# Side-chain preferences of a minibinder against a Hydrogenophaga FlgN family protein

The target is a FlgN family protein from Hydrogenophaga, and the sequence used may represent one domain of it. The site is an extended, mostly helical surface that mixes nonpolar patches with polar and charged side chains. The binder is a 65-residue minibinder with two helices joined by a loop.

Target sequence: MISAAEALTLLDGLRQERDGFARMRDLLEAHFEAAVRHDSERVRVAAERITVLTERLDTLCSERQQRVLRLTGGATRDAHEALALRLTAKAADLLREQMRELQTLVGECKRLNVRNCELVVGQQEIMARVLSNDGQGTYAPA

Starting binder sequence: MSPRERLLERVLEILQNIHTFPVAAEHFWRITLWSPEMVEFAKRGAEETYEDILEAKRQLREARA

Co-folded model of the target and the binder:
Amino acid sequence: MISAAEALTLLDGLRQERDGFARMRDLLEAHFEAAVRHDSERVRVAAERITVLTERLDTLCSERQQRVLRLTGGATRDAHEALALRLTAKAADLLREQMRELQTLVGECKRLNVRNCELVVGQQEIMARVLSNDGQGTYAPA
Amino acid sequence: MSPRERLLERVLEILQNIHTFPVAAEHFWRITLWSPEMVEFAKRGAEETYEDILEAKRQLREARA
């Protein structure tokens, strides 16, 4: 049986994670917009903020995993469901809802990260071509 | 400054700025998606961009000589 205080601490940590991934979504959008416009200062700032926020999210996720491990007596498979079985029905339903929302936000951030990576690869390929063509002159397609 | 120097300085600026994202993306993939493939993809992207930065710097030195 998990105490009300322990449940509230867990749920507050989940709230902080959700808020952090929502902010990560906003940063990934800002990076994309800056990269499209070649706004060098905003690209650099966004990438730095993404790095810092990633480190905080890593800490929050690790703390949640450690808390779940302690509260479930070492469960490693389906650990959050194992934890939910040790809560009241109301707290268990809230935990499940919060985990689904977190998974949705993480999924959005993954999609946006892929999109931003693809943009950067395209820009790098263009720059590499400029370096090849401008280095010694003209290439005429056959 | 010659037109070629201006071009190379802009290319270098763009490459240095876009290089920052593959570095951030590698860390993100490590903690949020257990995908060694995406981690390796981001690492390779950072390495390739870094090589282009070195080439841009080399060409810029030649243009200034």

All structures and binding outcomes described here come from computation, not experiment. Each variant is built on, and compared with, the working design, meaning the best-ranked sequence up to that point. Mutations always refer to the binder.

## Helix faces and the N-terminal edge

The first variant combines Phe28Leu, Trp34Asp and Asp52Leu. In the starting binder, Phe28 on helix 1 rests against target Met24, Cys109 and Asn113, Trp34 in the loop has no steady target contact, and Asp52 on helix 2 hydrogen-bonds to target Gln124. The variant ranks far better and becomes the working design.

Binder Leu28 now meets target Met24, Leu28 and Asn113, Asp34 remains unengaged, and Leu52 lies across target Gln124, Ala128 and Leu131. Binder Thr20 also gains a hydrogen bond to target His31. Replacing a carboxylate with leucine beside a nonpolar patch plausibly helps, but none of the three mutations can be credited separately.

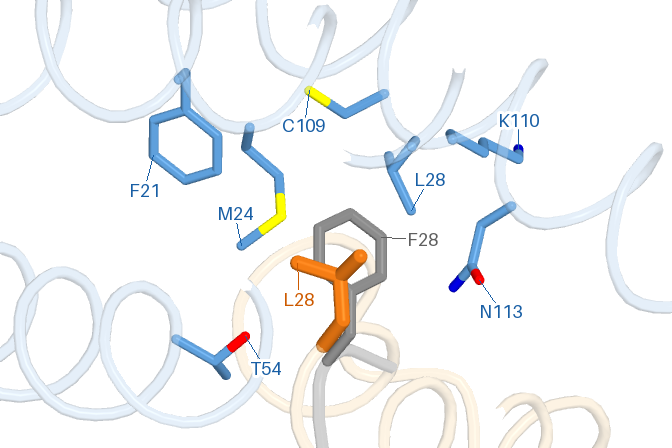
Phe28Leu is shown with the old side chain in gray, the new one in orange and target residues, including Met24, Leu28, Cys109 and Asn113, in blue. Here and below, any dashes link polar atoms that lie close in one sampled model; the text follows the consensus of the predictions, so the two can differ.

Arg4Tyr, near the start of helix 1, replaces an arginine that forms a salt bridge with target Asp134. It ranks worse and is set aside. The tyrosine finds no lasting partner, and a neutral ring is probably a poor substitute for a positive charge near this aspartate.

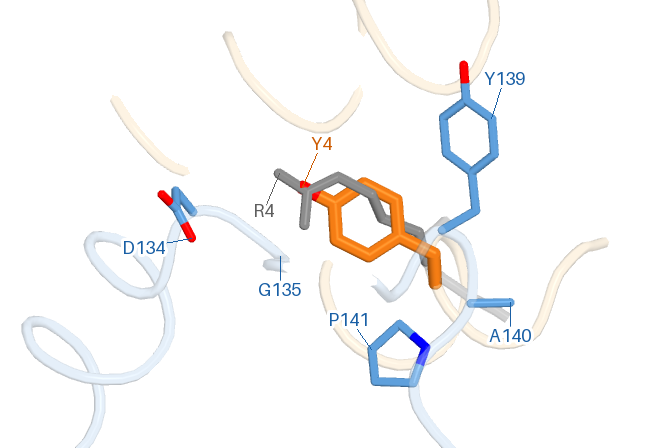
Arg4Tyr is shown with target Asp134, Gly135 and Tyr139.

Arg4Asn exchanges the same partner of target Asp134 for a small amide. This variant also ranks worse, so the arginine stays. Asn4 makes no steady target contact, and farther along the helix binder Thr20 loses its hydrogen bond to target His31. The shared result for two very different neutral residues suggests that charge matters here.

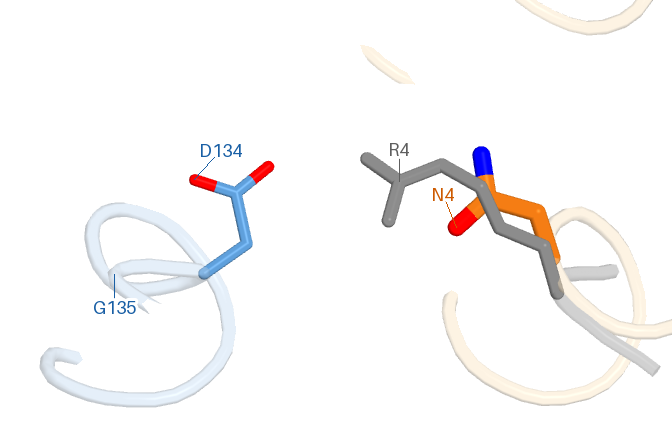
Arg4Asn appears beside target Asp134 and Gly135.

Leu15Ile alters a helix 1 residue that leans on target Met127. The ranking is about the same, and Leu15 is retained. Isoleucine reaches the same methionine, suggesting that this nonpolar contact tolerates either branching pattern.

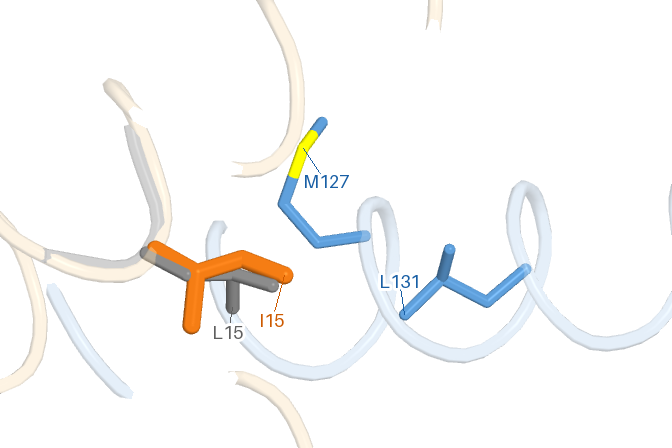
Leu15Ile is drawn with target Met127 and Leu131.

## The middle of helix 1 and its flanking contacts

Pro22Leu replaces a proline within helix 1 that touches target Val120. The variant ranks far better, and the mutation is carried forward. Leu22 keeps that contact and extends to target Cys117, while the hydrogen bond from binder Asn17 shifts to the backbone of target Ser40.

Leucine probably covers this nonpolar patch more fully. It also restores the backbone NH that proline lacks, which may allow a more regular helix. This comparison cannot separate the two effects.

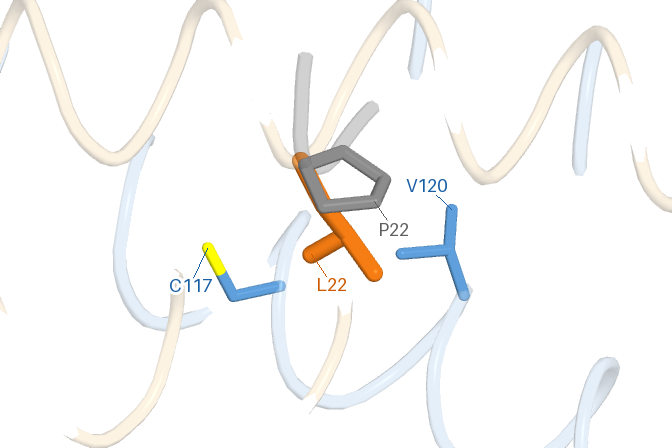
Pro22Leu is shown against target Cys117 and Val120.

Glu13Tyr changes a helix 1 residue lying against target Ser40. It ranks about level with the working design and is not kept. Tyr13 touches target Ser40, Glu41 and Arg44 and hydrogen-bonds to the latter two. These added contacts bring no clear predicted benefit, perhaps because water satisfies such polar groups about equally well.

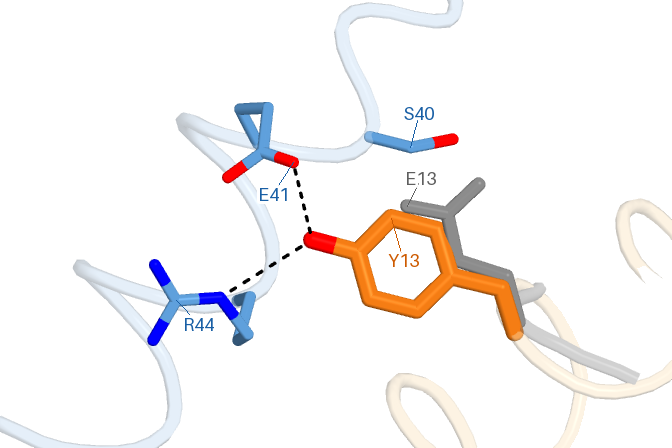
Glu13Tyr appears with target Ser40, Glu41 and Arg44.

Glu13Ala, Phe21Ile and Glu48Ala are introduced together. On helix 1, Glu13 touches target Ser40, and Phe21 sits among target Leu28, His31, Ile50, Asn116, Cys117 and Val120. On helix 2, Glu48 only grazes target Gln124. The ranking hardly moves, and the working design stands.

Ala13 has no steady contact, Ala48 stays marginal, and Ile21 meets a smaller patch of target His31, Ala47 and Val120. An aliphatic side chain may be adequate at binder position 21, although the mutations could also offset one another.

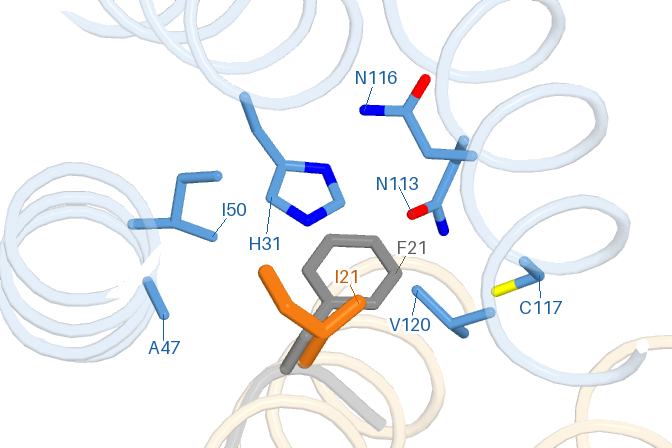
Phe21Ile is drawn among target residues including His31, Ala47, Ile50 and Val120.

Another variant combines Val11Met and Asn17Met on helix 1 with Gln59Leu on helix 2. Val11 contacts target Met127 and Leu131. Asn17 hydrogen-bonds to the backbone of target Ser40 and touches target Val43 and Arg44, while Gln59 hydrogen-bonds to the backbone of target Leu131. The combination ranks worse and is dropped.

Met11 adds target Val130, Met17 keeps its neighbors without the hydrogen bond, and Leu59 only brushes the target. Losing the amide bonds to the target backbone is a plausible cause, but so is crowding by the larger Met11, and no mutation is isolated.

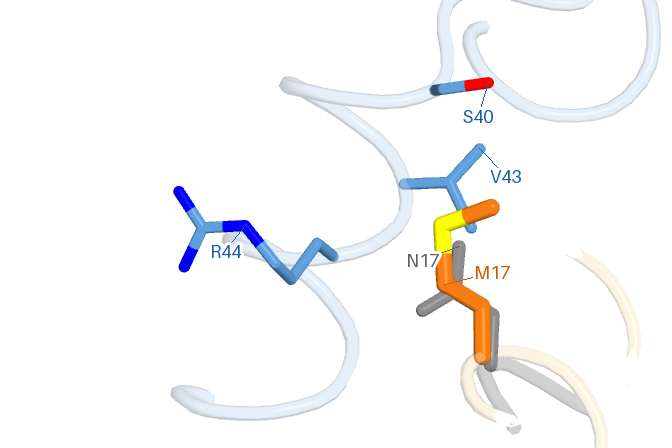
Asn17Met is shown with target Ser40, Val43 and Arg44.

## Along helix 1 to the connecting loop

Arg4Lys changes the arginine that, in the current working design, touches target Asp134 and hydrogen-bonds to its backbone. The two designs rank about equally, and Arg4 remains. Lys4 has no steady target contact, while binder Arg10 gains hydrogen bonds to target His38 and Ser40. Tyrosine and asparagine also lose the direct contact but rank worse on an earlier working design, so a nearby positive charge may matter more than a fixed pairing.

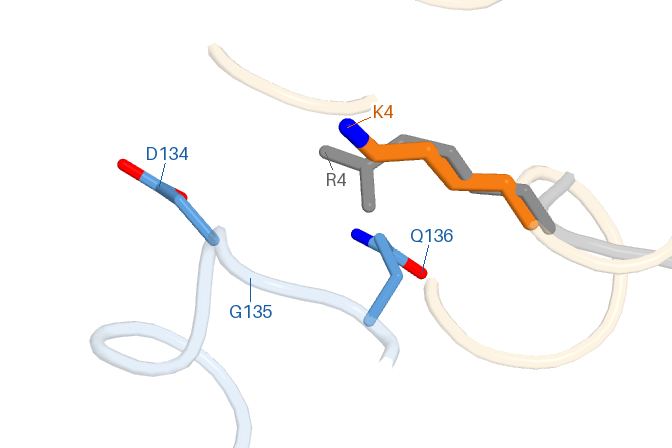
Arg4Lys appears near target Asp134, Gly135 and Gln136.

Ile18Thr places a smaller, polar residue at a helix 1 position that contacts target Val120, Gln123 and Gln124. The rank is essentially unchanged, and the mutation is not adopted. Thr18 retains only target Val120, but binder Leu15 picks up target Gln124 and binder Arg10 again gains hydrogen bonds. These shifts may compensate for the reduced packing.

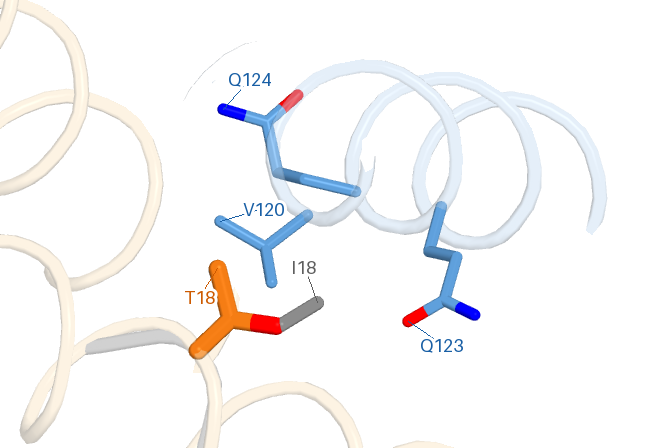
Ile18Thr is drawn with target Val120, Gln123 and Gln124.

In the loop, Leu33Gln replaces a leucine resting on target Lys110. This variant ranks on a par with the working design, which keeps Leu33. Glutamine scarcely reaches the lysine, suggesting that the original contact contributes little to predicted binding.

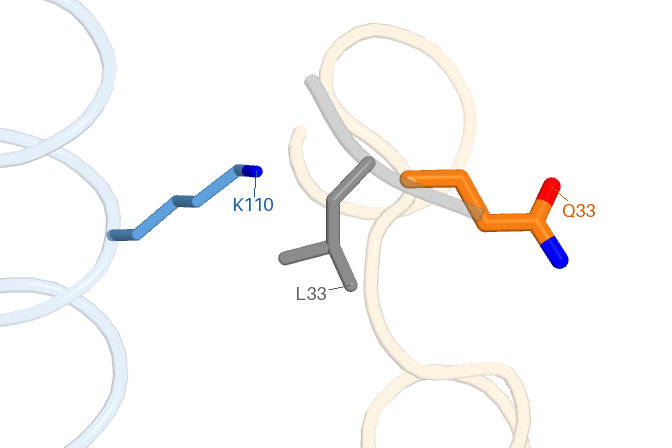
Leu33Gln is shown beside target Lys110.

Ile18Leu substitutes an isomer for the isoleucine facing target Val120, Gln123 and Gln124. It ranks neither clearly better nor worse, so Ile18 stays. Leu18 preserves the same partners. Together with the threonine result, this suggests that the position is fairly tolerant of side-chain shape.

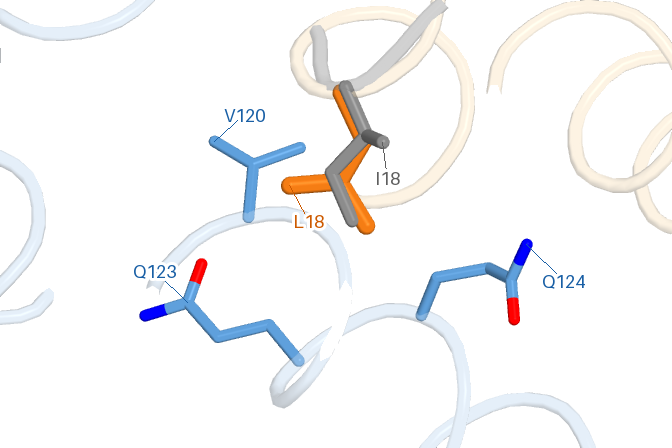
Ile18Leu appears against target Val120, Gln123 and Gln124.

Trp29Ala removes a large ring, late in helix 1, that lies against target Lys110, Asn113 and Val114. The variant ranks better and becomes the working design. Ala29 makes only glancing contact with target Asn113. Elsewhere, binder Met38 gains contact with that asparagine, Leu22 reaches target Val121, and Arg10 hydrogen-bonds to target Ser40, although the backbone of binder Gly45 loses its bond to target Gln124.

One interpretation is that removing the indole lets neighboring side chains settle against the target. A residue can make extensive contact without being the best fit for its position.

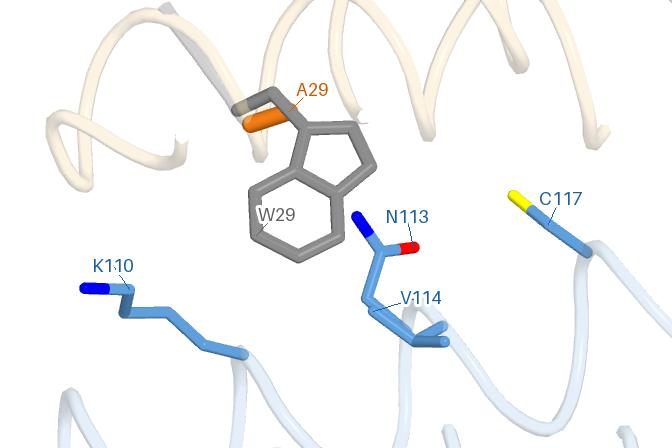
Trp29Ala is drawn with target Lys110, Asn113, Val114 and Cys117.

## The central pocket and surrounding surfaces

Phe21Tyr and Ala29Met on helix 1 are combined with Leu33Ile in the loop. Binder Phe21 occupies the pocket lined by target Leu28, His31, Ile50, Asn116, Cys117 and Val120, whereas Ala29 and Leu33 only skim target Asn113 and Lys110, respectively. The variant ranks about the same, and none of its mutations is carried forward.

Tyr21 gains hydrogen bonds to target Asn113 and the backbone of target Cys117 but loses target Leu28 and Ile50. Met29 reaches target Val114 and Cys117 as binder Met38 loses target Asn113 and Cys117, and Ile33 stays peripheral. The mutations appear to trade one set of interactions for another of similar value.

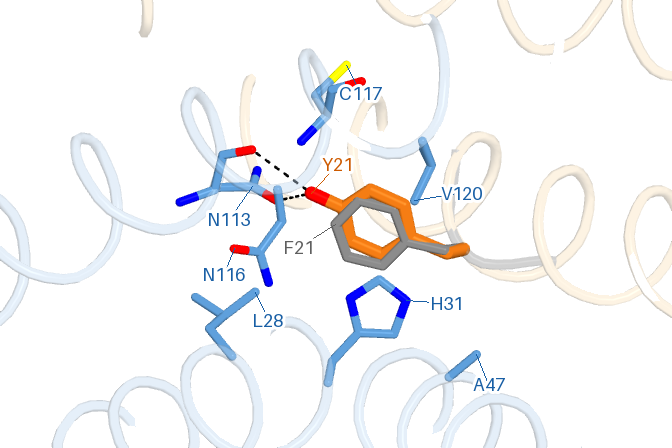
Phe21Tyr is shown among target residues including His31, Asn113, Asn116, Cys117 and Val120.

Leu7Met lengthens a side chain early in helix 1 that touches target Val130. No clear change in rank follows, and Leu7 is kept. Methionine holds that contact and also reaches target Asp134, though a nonpolar side chain probably gains little from a charged neighbor.

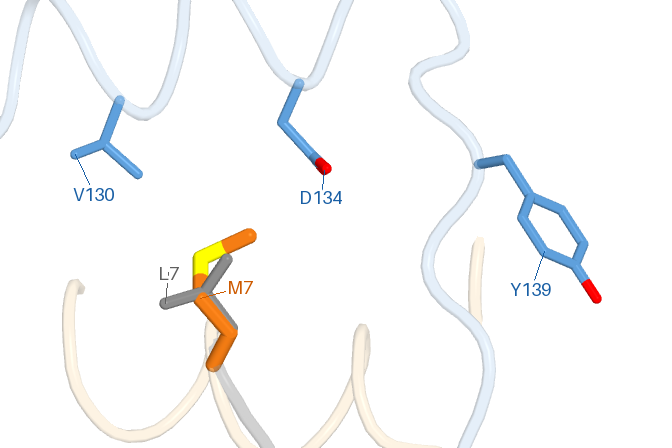
Leu7Met appears with target Val130, Asp134 and Tyr139.

Ile14Leu alters a helix 1 residue seated on target Met127. The result is a near tie, leaving Ile14 in place. Leucine contacts the same methionine, whose flexibility may accommodate either isomer, as at binder position 15.

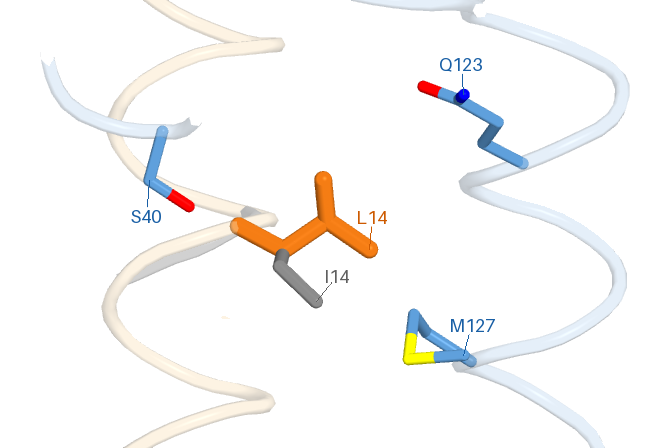
Ile14Leu is drawn with target Ser40, Gln123 and Met127.

Arg4Lys, Glu13Ile and Ala24Glu are made together along helix 1. Beforehand, Arg4 forms a salt bridge with target Asp134, Glu13 touches target Ser40, and Ala24 touches target Thr51. The variant ranks roughly level and is not adopted. Lys4 has no steady partner, Ile13 hardly reaches the serine, and Glu24 keeps the threonine contact. The result fits the earlier tolerance at binder positions 4 and 13 and suggests room for a longer side chain at position 24.

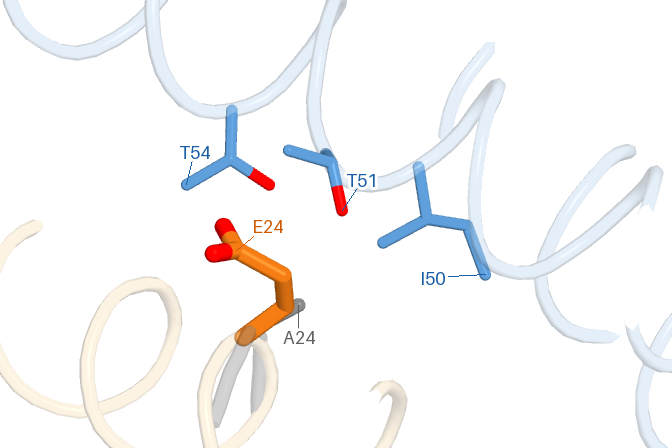
Ala24Glu is shown beside target Ile50, Thr51 and Thr54.

On helix 2, Ala42Met enlarges a residue that only just reaches target Cys117. The ranking stays about the same, and Ala42 is retained. Met42 covers target Asn113, Val114 and Cys117, but binder Met38 loses its contacts with that asparagine and cysteine. The two methionines seem to compete for one patch, leaving little net gain.

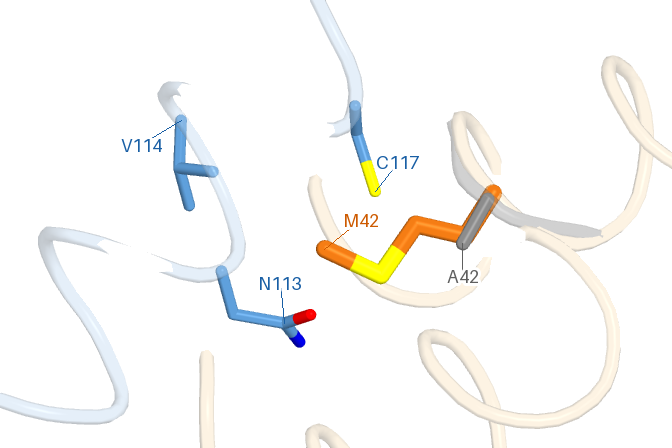
Ala42Met appears with target Asn113, Val114 and Cys117.

## The whole interface

The best design overall carries Pro22Leu, Phe28Leu, Trp29Ala, Trp34Asp and Asp52Leu. It ranks far better than the starting binder, and its interface is predicted with confidence.

Final binder sequence: MSPRERLLERVLEILQNIHTFLVAAEHLARITLDSPEMVEFAKRGAEETYELILEAKRQLREARA

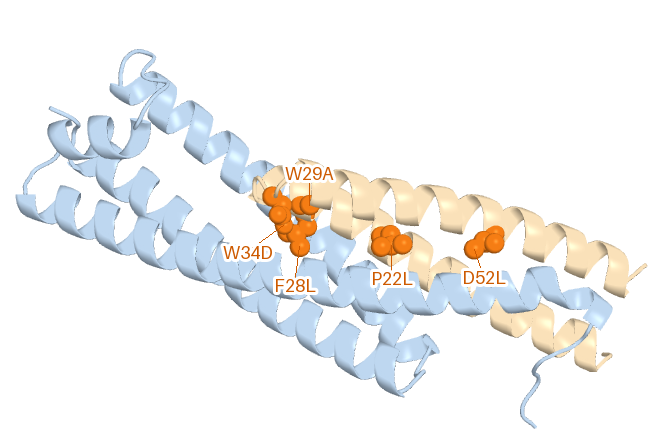
The final complex is shown with the target in pale blue, the binder in pale orange and the side chains that differ from the start as orange spheres.

The predictions favor a long nonpolar face on binder helix 1. At its center, Phe21 fills the pocket between target His31 and Val120, and Leu22 covers target Cys117, Val120 and Val121. Leucine in place of proline there is the largest gain traceable to a single mutation. Binder Val11, Ile14 and Leu15 surround target Met127, and either leucine or isoleucine serves at binder positions 14, 15 and 18. Binder Leu28 against target Met24 and Leu52 against target Ala128 and Leu131 are favored as part of a group with Asp34, which touches target Lys110 in the final model.

Around this core, the predictions favor arginine or lysine at binder position 4, near target Asp134, and alanine over tryptophan at position 29. More tentatively, they favor keeping the amides of binder Asn17 and Gln59, which hydrogen-bond to the target backbone. They argue against proline at position 22, a bulky indole at 29 and neutral residues at 4, and they give little reward to larger side chains that merely add peripheral contacts or take over a patch that a neighbor already covers.